# A nanobody against an archaeal winged helix-turn-helix domain

The starting design was a 116-residue nanobody, modelled against an ArnR1-like winged helix-turn-helix domain-containing protein from a Nitrososphaerota archaeon.

Target sequence: MIRRSKLEVFMDIMKVVAEEREMRRTRIMYKANLAWKVLNEALDSMEKRGMLQSEETPSGVFVKLTPTGKEILDRFCEVESVFVERTDAAIQLMYPTTKMNALR

Starting nanobody: QVQLQESGGGLVQAGGSLRLSCAASGNISSIVLMGWYRQAPGKEREFVAGIDDAGPMYADSVKGRFTISRDNAKNTVYLQMNSLKPEDTAVYYCAAHIARGYSDYWGQGTQVTVSS

Computed backbone of the complex, before any changes:
Amino acid sequence: MIRRSKLEVFMDIMKVVAEEREMRRTRIMYKANLAWKVLNEALDSMEKRGMLQSEETPSGVFVKLTPTGKEILDRFCEVESVFVERTDAAIQLMYPTTKMNALR
Amino acid sequence: QVQLQESGGGLVQAGGSLRLSCAASGNISSIVLMGWYRQAPGKEREFVAGIDDAGPMYADSVKGRFTISRDNAKNTVYLQMNSLKPEDTAVYYCAAHIARGYSDYWGQGTQVTVSS
């Protein structure tokens, strides 16, 4: 396993949280594949930076992206797409194993 | 403090079943998630299944084969493991995740061995 950088962890968390309007920390842990302490320390750091916020409810603690967090995620995904080769059926059929695997 | 008592591991033939149990005692009101992790020789520990107030969660590798459940009266979680495969061989650890301080408590682990 290649250990994710702190930036990669933050982006993975934001991608996961963005899948729904709000998400429980326990669900984020599973979806981002993070240890409980690592996840919660990252979430606290991101909240301190204004990228997400936590809400306590009777049914649990939920996390959502702030407008700033969503903007950062959108910009990151835009930059990311420049460096990742497109994967569609035609390209994969022409270059089935070597080029596509190297980009992962 | 939270104490976790595991049981139910052992040796089983491929295609067989085992049920793991984990009883929690101590300051259990602070637990937000209980579940199971496993560690195979030479591999990192990985999440298997967990249960919180919204229900169960499963790693993709065990979905459809494993079922986690909770008996709130006994503060015990169970992992029913069906259709076991040799790759399920590992030490299985019960874990309790705490909101306060993001602390984790772990059982001692129970060996599950699946022979082909």

Numbering runs sequentially along each chain and follows no antibody scheme. All structures were computed, and every effect reported here rests on how a predicted interface was rated, not on measurement.

The nanobody's CDR2 lay across the target's Arg24, Thr26, Arg27 and Tyr30, with framework Phe47 and Lys63 also reaching Tyr30. From CDR1, Leu33 rested on target Thr26 and Met29, while Val32 joined CDR3 around target Trp36. CDR3's Tyr102 extended to target Asn40 and Asp44. Each candidate was made from, and compared with, the best design so far, called the working design.

## CDR2 and the surface around Arg24

D53Y was predicted to impair binding severely. The binder's Asp53 had made no consistent contact with the target, and with tyrosine there the model could not place the nanobody reliably. The contacts offered no explanation, and the starting design was kept.

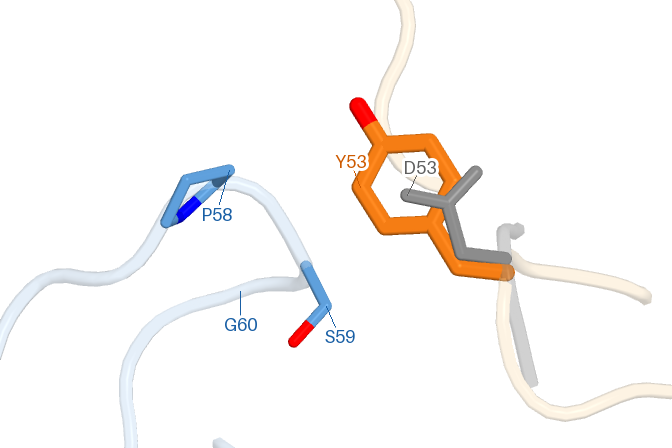
D53Y near target Pro58, Ser59 and Gly60, with the old side chain in gray, the new one in orange and target residues in blue. The close-ups each come from a single predicted structure, whose polar contacts are dashed; a bond that most other predictions lack is treated as absent in the text.

The candidate M57D + I98V + A99E was predicted to boost binding and became the working design. The binder's Met57 had lain against target Thr26, Arg27 and Tyr30. Asp57 instead formed salt bridges with Arg24 and Arg27, and both touched and hydrogen-bonded to Tyr30. Glu99 paired with target Arg25, where alanine had made no lasting contact, and Val98 kept the backbone hydrogen bond to target Trp36.

Binder Asp52 also gained a salt bridge to Arg24, while Leu33 lost touch with Met29 and Tyr102 no longer lay against Asp44. Matching acids to a cluster of arginines was the likely benefit, although no swap was tested alone.

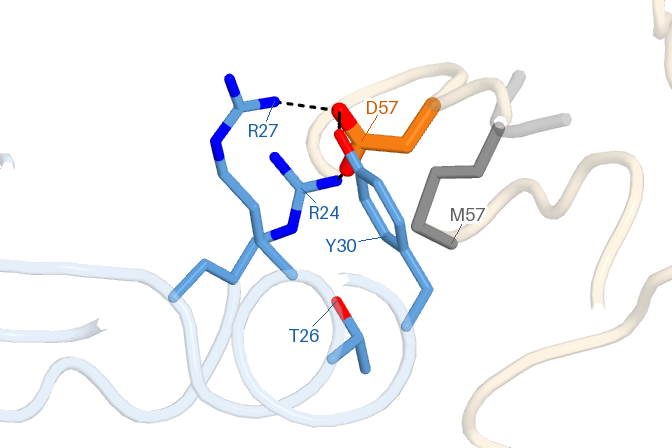
M57D beside target Arg24, Thr26, Arg27 and Tyr30.

Binding was predicted to diminish sharply with D57E + E99F, and no dependable arrangement of the complex emerged. Glutamate kept the charge at binder position 57 but lengthened its reach, while phenylalanine removed the acid facing target Arg25. Either could have upset the salt bridges. The candidate was dropped.

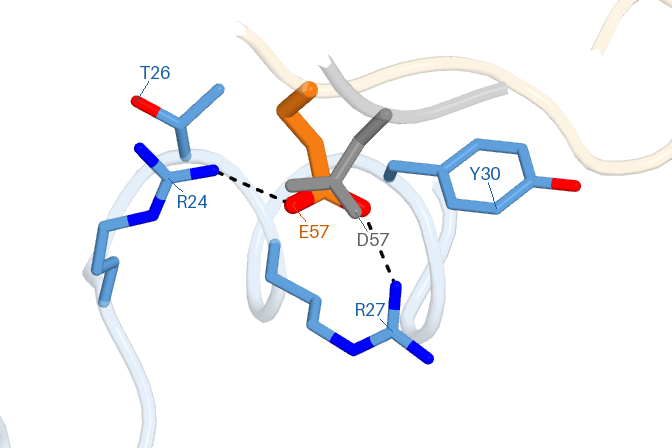
D57E with target Arg24, Thr26, Arg27 and Tyr30.

L33V + D53Y was predicted to improve binding, and both swaps were carried forward. The binder's smaller Val33 still met target Thr26, Tyr53 gained a contact with Ser59 in a target loop, and Tyr102 settled against target Asp44 again. D53Y had fared badly alone in the starting design, so its effect apparently depended on Val33, the earlier swaps or both.

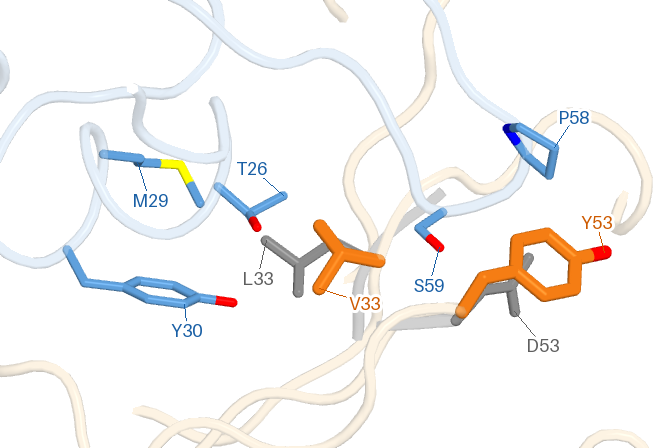
L33V and D53Y with target Thr26, Met29, Tyr30, Pro58 and Ser59.

For Y53L + D57N + D104I, the prediction was a large loss of binding, and the working design stayed as it was. The binding mode became uncertain. The swaps removed the ring beside target Ser59, the charge facing Arg24 and Arg27, and an aspartate that only grazed Trp36. Asparagine resembles aspartate in shape but cannot form salt bridges, making it one plausible culprit.

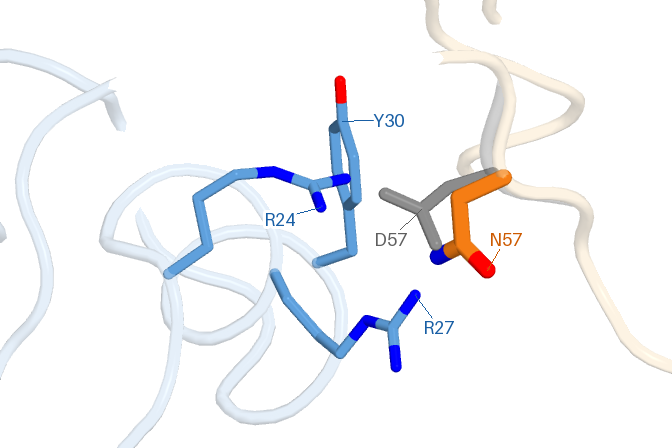
D57N laid onto the earlier design's pose, near target Arg24, Arg27 and Tyr30.

## CDR3 and the helix around Asn40

Y102D alone was predicted to be highly damaging and was not kept. The binder's Tyr102 had stretched along target Lys37, Asn40, Glu41 and Asp44, hydrogen-bonding to the last. Aspartate merely brushed Lys37. Binder Gly101 also lost its backbone hydrogen bond to Lys37, and Asp52 no longer lay against target Arg24. A short acid seemed unable to cover this stretch of helix.

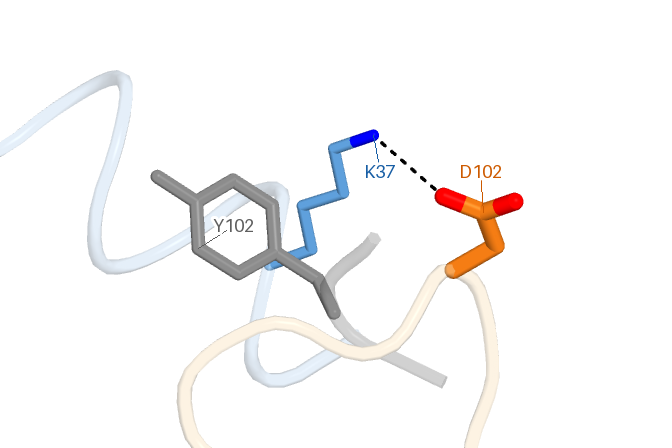
Y102D near target Lys37, with the old binder laid onto the new pose.

Another swap at that position, Y102M, was predicted to diminish binding greatly and was also set aside. Methionine still touched target Lys37 and Asn40, but not Glu41 or Asp44, and the bond from binder Gly101 disappeared again. Since methionine is uncharged, repulsion from the target's acids could not explain both losses. The missing ring and hydroxyl offered a better account.

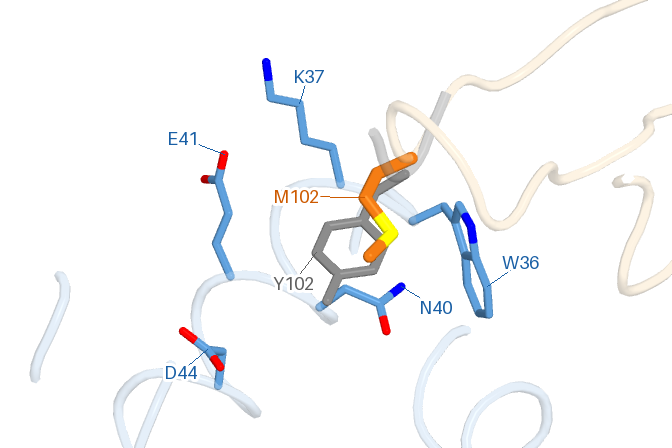
Y102M beside target Trp36, Lys37, Asn40, Glu41 and Asp44.

The combination E99L + Y102H + D104P was predicted to impair binding heavily and was discarded. The model found no convincing placement for it. Leucine could not replace the salt bridge to target Arg25, histidine lacked tyrosine's reach toward target Asp44, and proline may have constrained the base of CDR3. Their separate effects remained unknown.

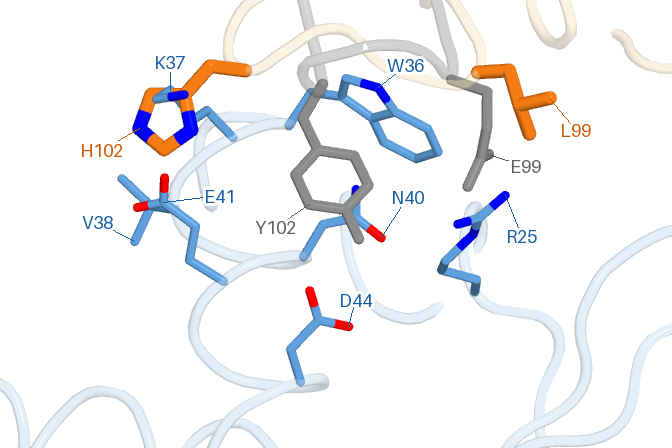
Y102H and E99L laid onto the earlier design's pose, near target Arg25, Lys37, Asn40, Glu41 and Asp44.

A steep fall in binding was predicted for V33L + E99P + R100S, which was not adopted and yielded no trustworthy complex. Leucine restored the original residue beside target Thr26, and the binder's Arg100 had held no regular contact. Suspicion therefore leaned toward Pro99, which gave up the pairing with target Arg25 and restricted the loop's backbone.

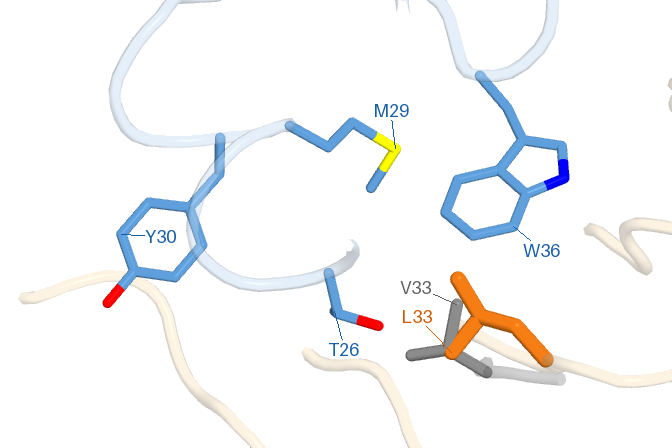
V33L near target Thr26, Met29, Tyr30 and Trp36.

## Around Thr26, Tyr30 and Lys37

G50L + Y53F was predicted to be very damaging, leaving the working design unchanged. The binder's Gly50 had hardly reached target Tyr30, whereas leucine pressed against both Thr26 and Tyr30. Phe53 kept the contact with target Ser59. Across the interface, however, binder Gly101 lost its bond to Lys37 and Tyr102 stopped resting against Asp44. The added bulk may have shifted the nanobody at CDR3's expense, though the lost hydroxyl at position 53 could also have mattered.

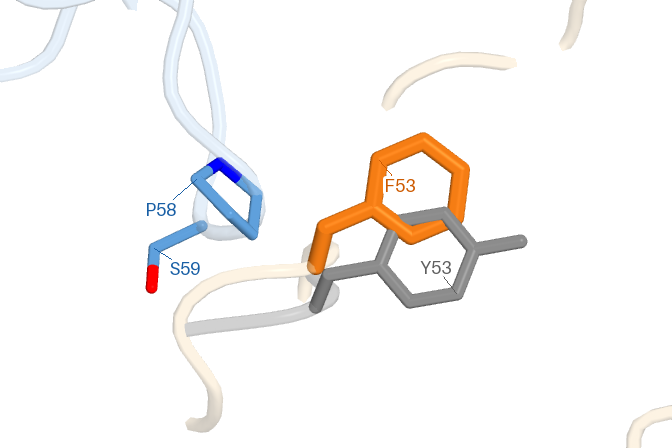
Y53F beside target Pro58 and Ser59.

With V33H + Y102D, binding was predicted to diminish substantially, and neither swap was retained. The binder's His33 still met target Thr26, and Asp57 regained a hydrogen bond to target Tyr30. Yet Asp102 again only skimmed Lys37, and the Gly101 bond and Asp52's close fit against Arg24 were lost. This resembled Y102D alone, with no sign of rescue by histidine.

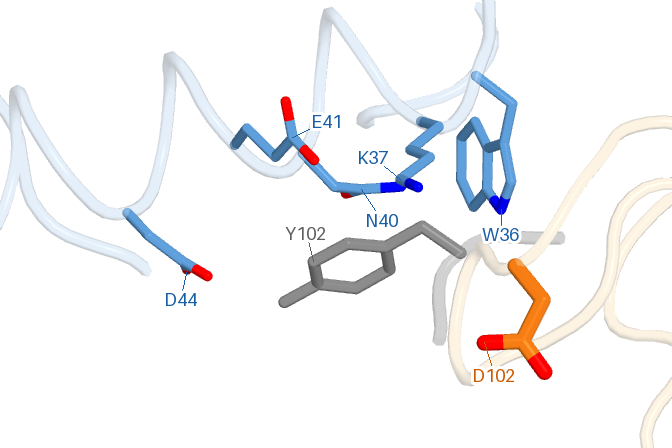
Y102D with target Trp36, Lys37, Asn40, Glu41 and Asp44.

The candidate V32G + V98I + D104N was predicted to impair binding markedly and was rejected. Its position on the target was unresolved. All three binder sites had bordered target Trp36. Ile98 had supported the backbone hydrogen bond in the starting design, and Asp104's contact was marginal, so removing Val32's hydrophobic side chain was a reasonable but unproven cause.

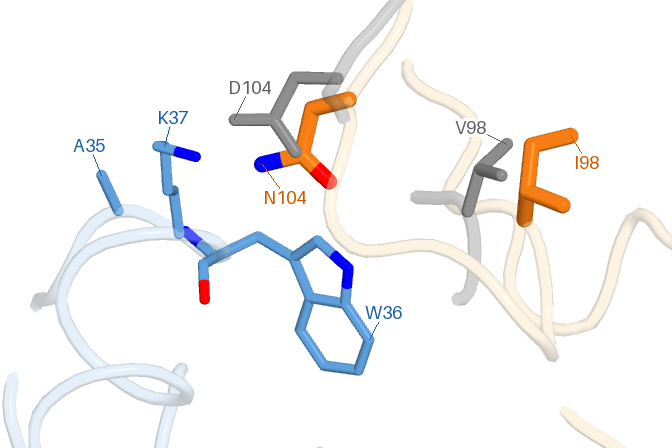
D104N and V98I laid onto the earlier design's pose, near target Ala35, Trp36 and Lys37.

Y102E was predicted to diminish binding strongly and went no further. The binder's new glutamate did form a salt bridge with target Lys37, but abandoned Asn40, Glu41 and Asp44. The Gly101 bond and Asp52's fit against target Arg24 were lost too. An exposed charge pair apparently could not replace tyrosine's broad contact.

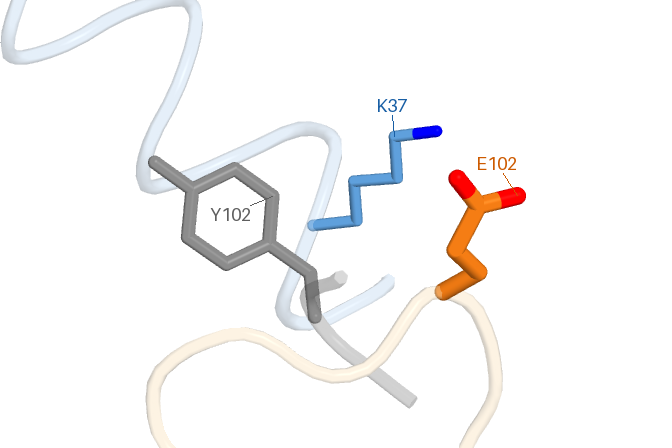
Y102E near target Lys37, with the old binder laid onto the new pose.

## CDR2 between Arg24 and Ser59

A54G was predicted to be advantageous and entered the working design. The binder's Ala54 had rested against target Arg24 and Ser59. Glycine instead used its backbone to hydrogen-bond with Arg24 and with the backbone of Ser59. As this was the only swap, it earned the credit. Removing the methyl group probably let the loop approach more closely or adopt angles unfavorable for alanine.

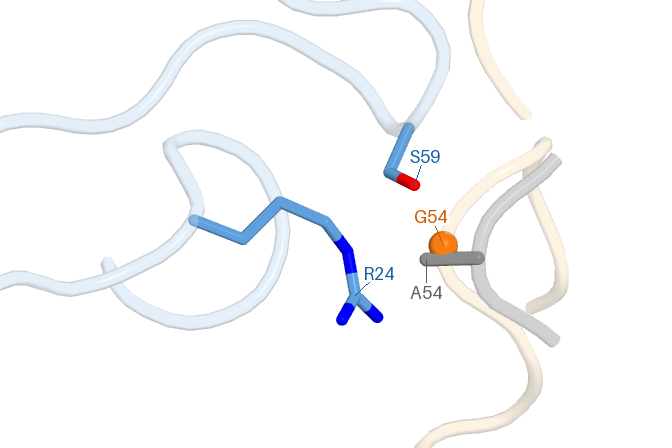
A54G with target Arg24 and Ser59.

G54N + Y102K was predicted to be severely damaging, so the working design stood. No reliable docking was obtained. Asparagine put a side chain back where the binder's backbone had bonded to target Arg24 and Ser59. Lysine might have complemented target Glu41 and Asp44, but it lacked the ring and would have sat near the like-charged Lys37.

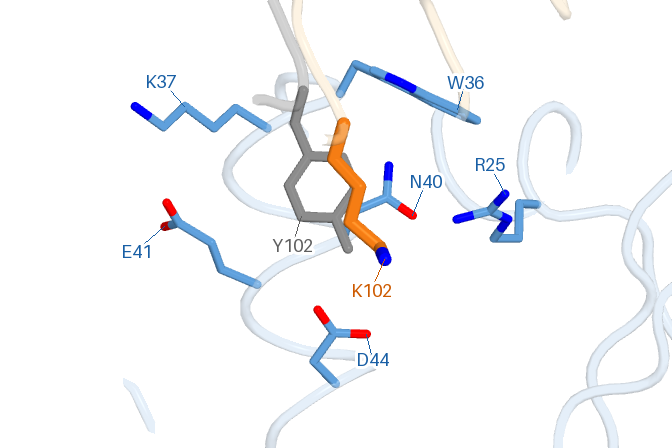
Y102K near target Lys37, Asn40, Glu41 and Asp44.

The pair V33T + G50D was predicted to impair binding greatly and was left behind. The model could not settle on an orientation. Threonine made the binder's contact with target Thr26 more polar, while aspartate added bulk and charge beside target Tyr30. As with Leu50, crowding was possible, but neither position 50 swap was tested alone.

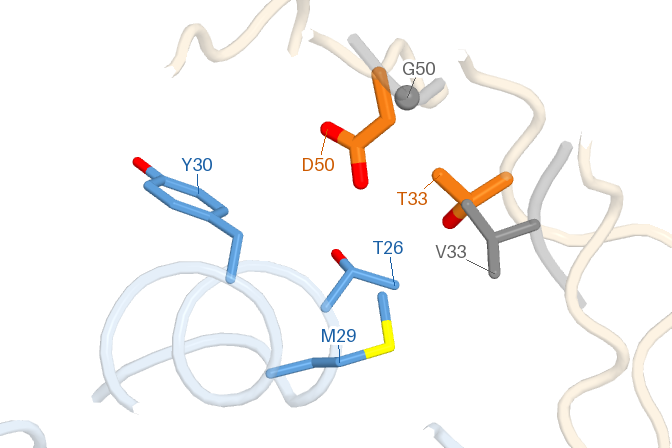
V33T and G50D near target Thr26, Met29 and Tyr30.

## Trp36 and the neighboring arginines

A large drop in binding was predicted for V98W, which was not carried forward. The binder's Val98 had hydrogen-bonded to target Trp36 through its backbone, and with tryptophan the complex became ill-defined. Valine and isoleucine had both supported that bond, suggesting that the much larger ring disturbed the loop's shape or approach.

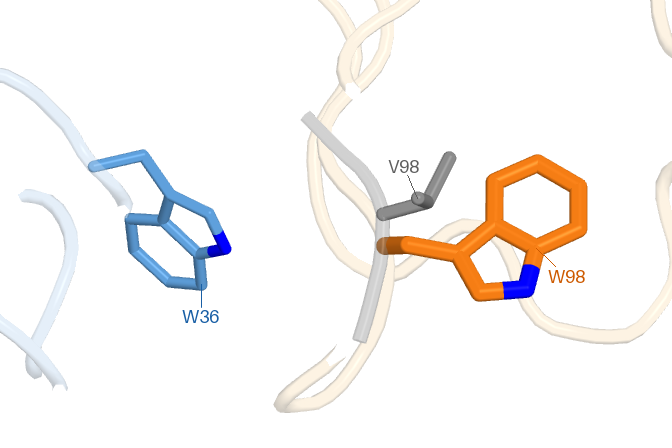
V98W beside target Trp36.

D57Y + D104I was predicted to diminish binding drastically and was passed over. Again the nanobody had no clear placement. Tyrosine removed the acid that bridged target Arg24 and Arg27, and isoleucine replaced a faint contact with target Trp36. The lost charge seemed the likelier cause, but D104I had also accompanied D57N and could not be cleared.

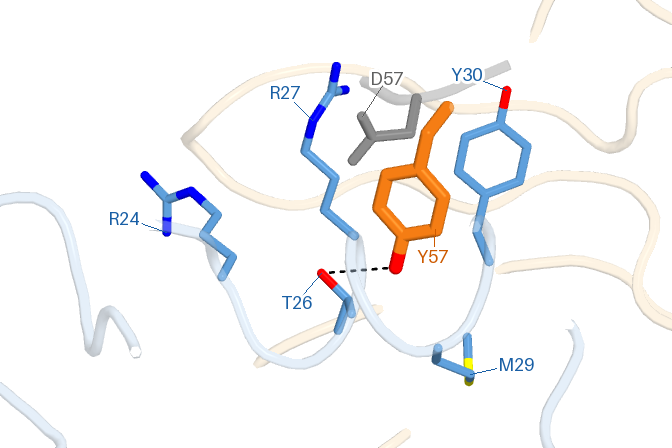
D57Y with target Arg24, Thr26, Arg27, Met29 and Tyr30.

V98T + E99S was predicted to be strongly damaging and was not taken up. The binder's Thr98 preserved the backbone bond to target Trp36, but Ser99 made no persistent contact, leaving target Arg25 without that salt bridge. Binder Asp52 also lost its close fit against Arg24. The pattern pointed toward the loss of Glu99, without excluding a cost from threonine.

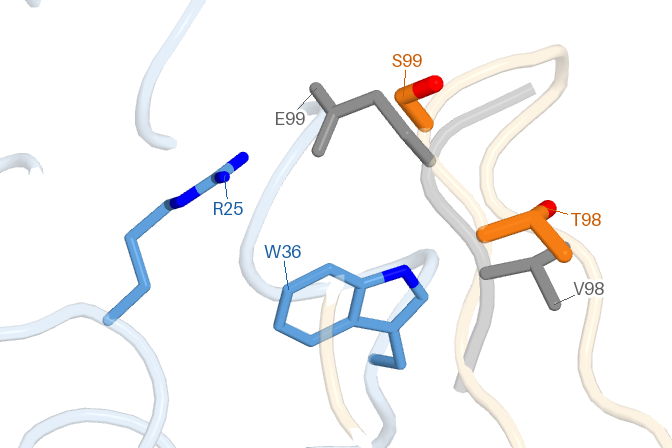
V98T and E99S near target Arg25 and Trp36.

## The interface as a whole

The best design carried L33V + D53Y + A54G + M57D + I98V + A99E. It was predicted to improve binding greatly over the start, and its interface was modelled with confidence.

Final nanobody: QVQLQESGGGLVQAGGSLRLSCAASGNISSIVVMGWYRQAPGKEREFVAGIDYGGPDYADSVKGRFTISRDNAKNTVYLQMNSLKPEDTAVYYCAAHVERGYSDYWGQGTQVTVSS

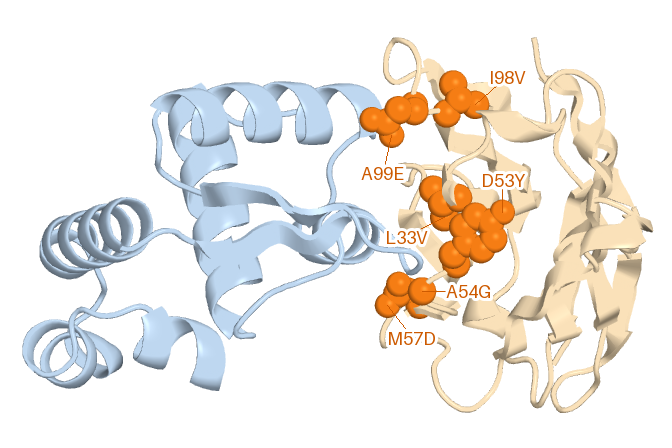
The whole final complex, with the target in pale blue, the binder in pale orange and side chains that differ from the start as orange spheres.

The predictions favored acids facing the target's arginines: binder Asp52 at Arg24, Asp57 between Arg24 and Arg27, and Glu99 at Arg25. They also favored glycine at binder position 54, whose backbone bonded to target Arg24 and Ser59. Tyr53 beside Ser59 and Val33 against Thr26 were beneficial as a pair, in a design that already carried the new acids.

Target Trp36 was held by binder Val32, His97 and the backbone of a compact residue at position 98, while Phe47 and Asp57 rested against target Tyr30. The clearest side-chain preference was for tyrosine at binder position 102, spanning target Lys37, Asn40 and Glu41 and hydrogen-bonding to Asp44, with Gly101's backbone bonded to Lys37.

Single swaps argued against an acid or methionine at position 102 and tryptophan at 98. Combined swaps argued, less directly, against altering Asp57 or Glu99, stripping Val32, or adding side chains at Gly50 and Gly54. The predictions did not favor a new local contact when it came at the expense of CDR3's hold on the target helix.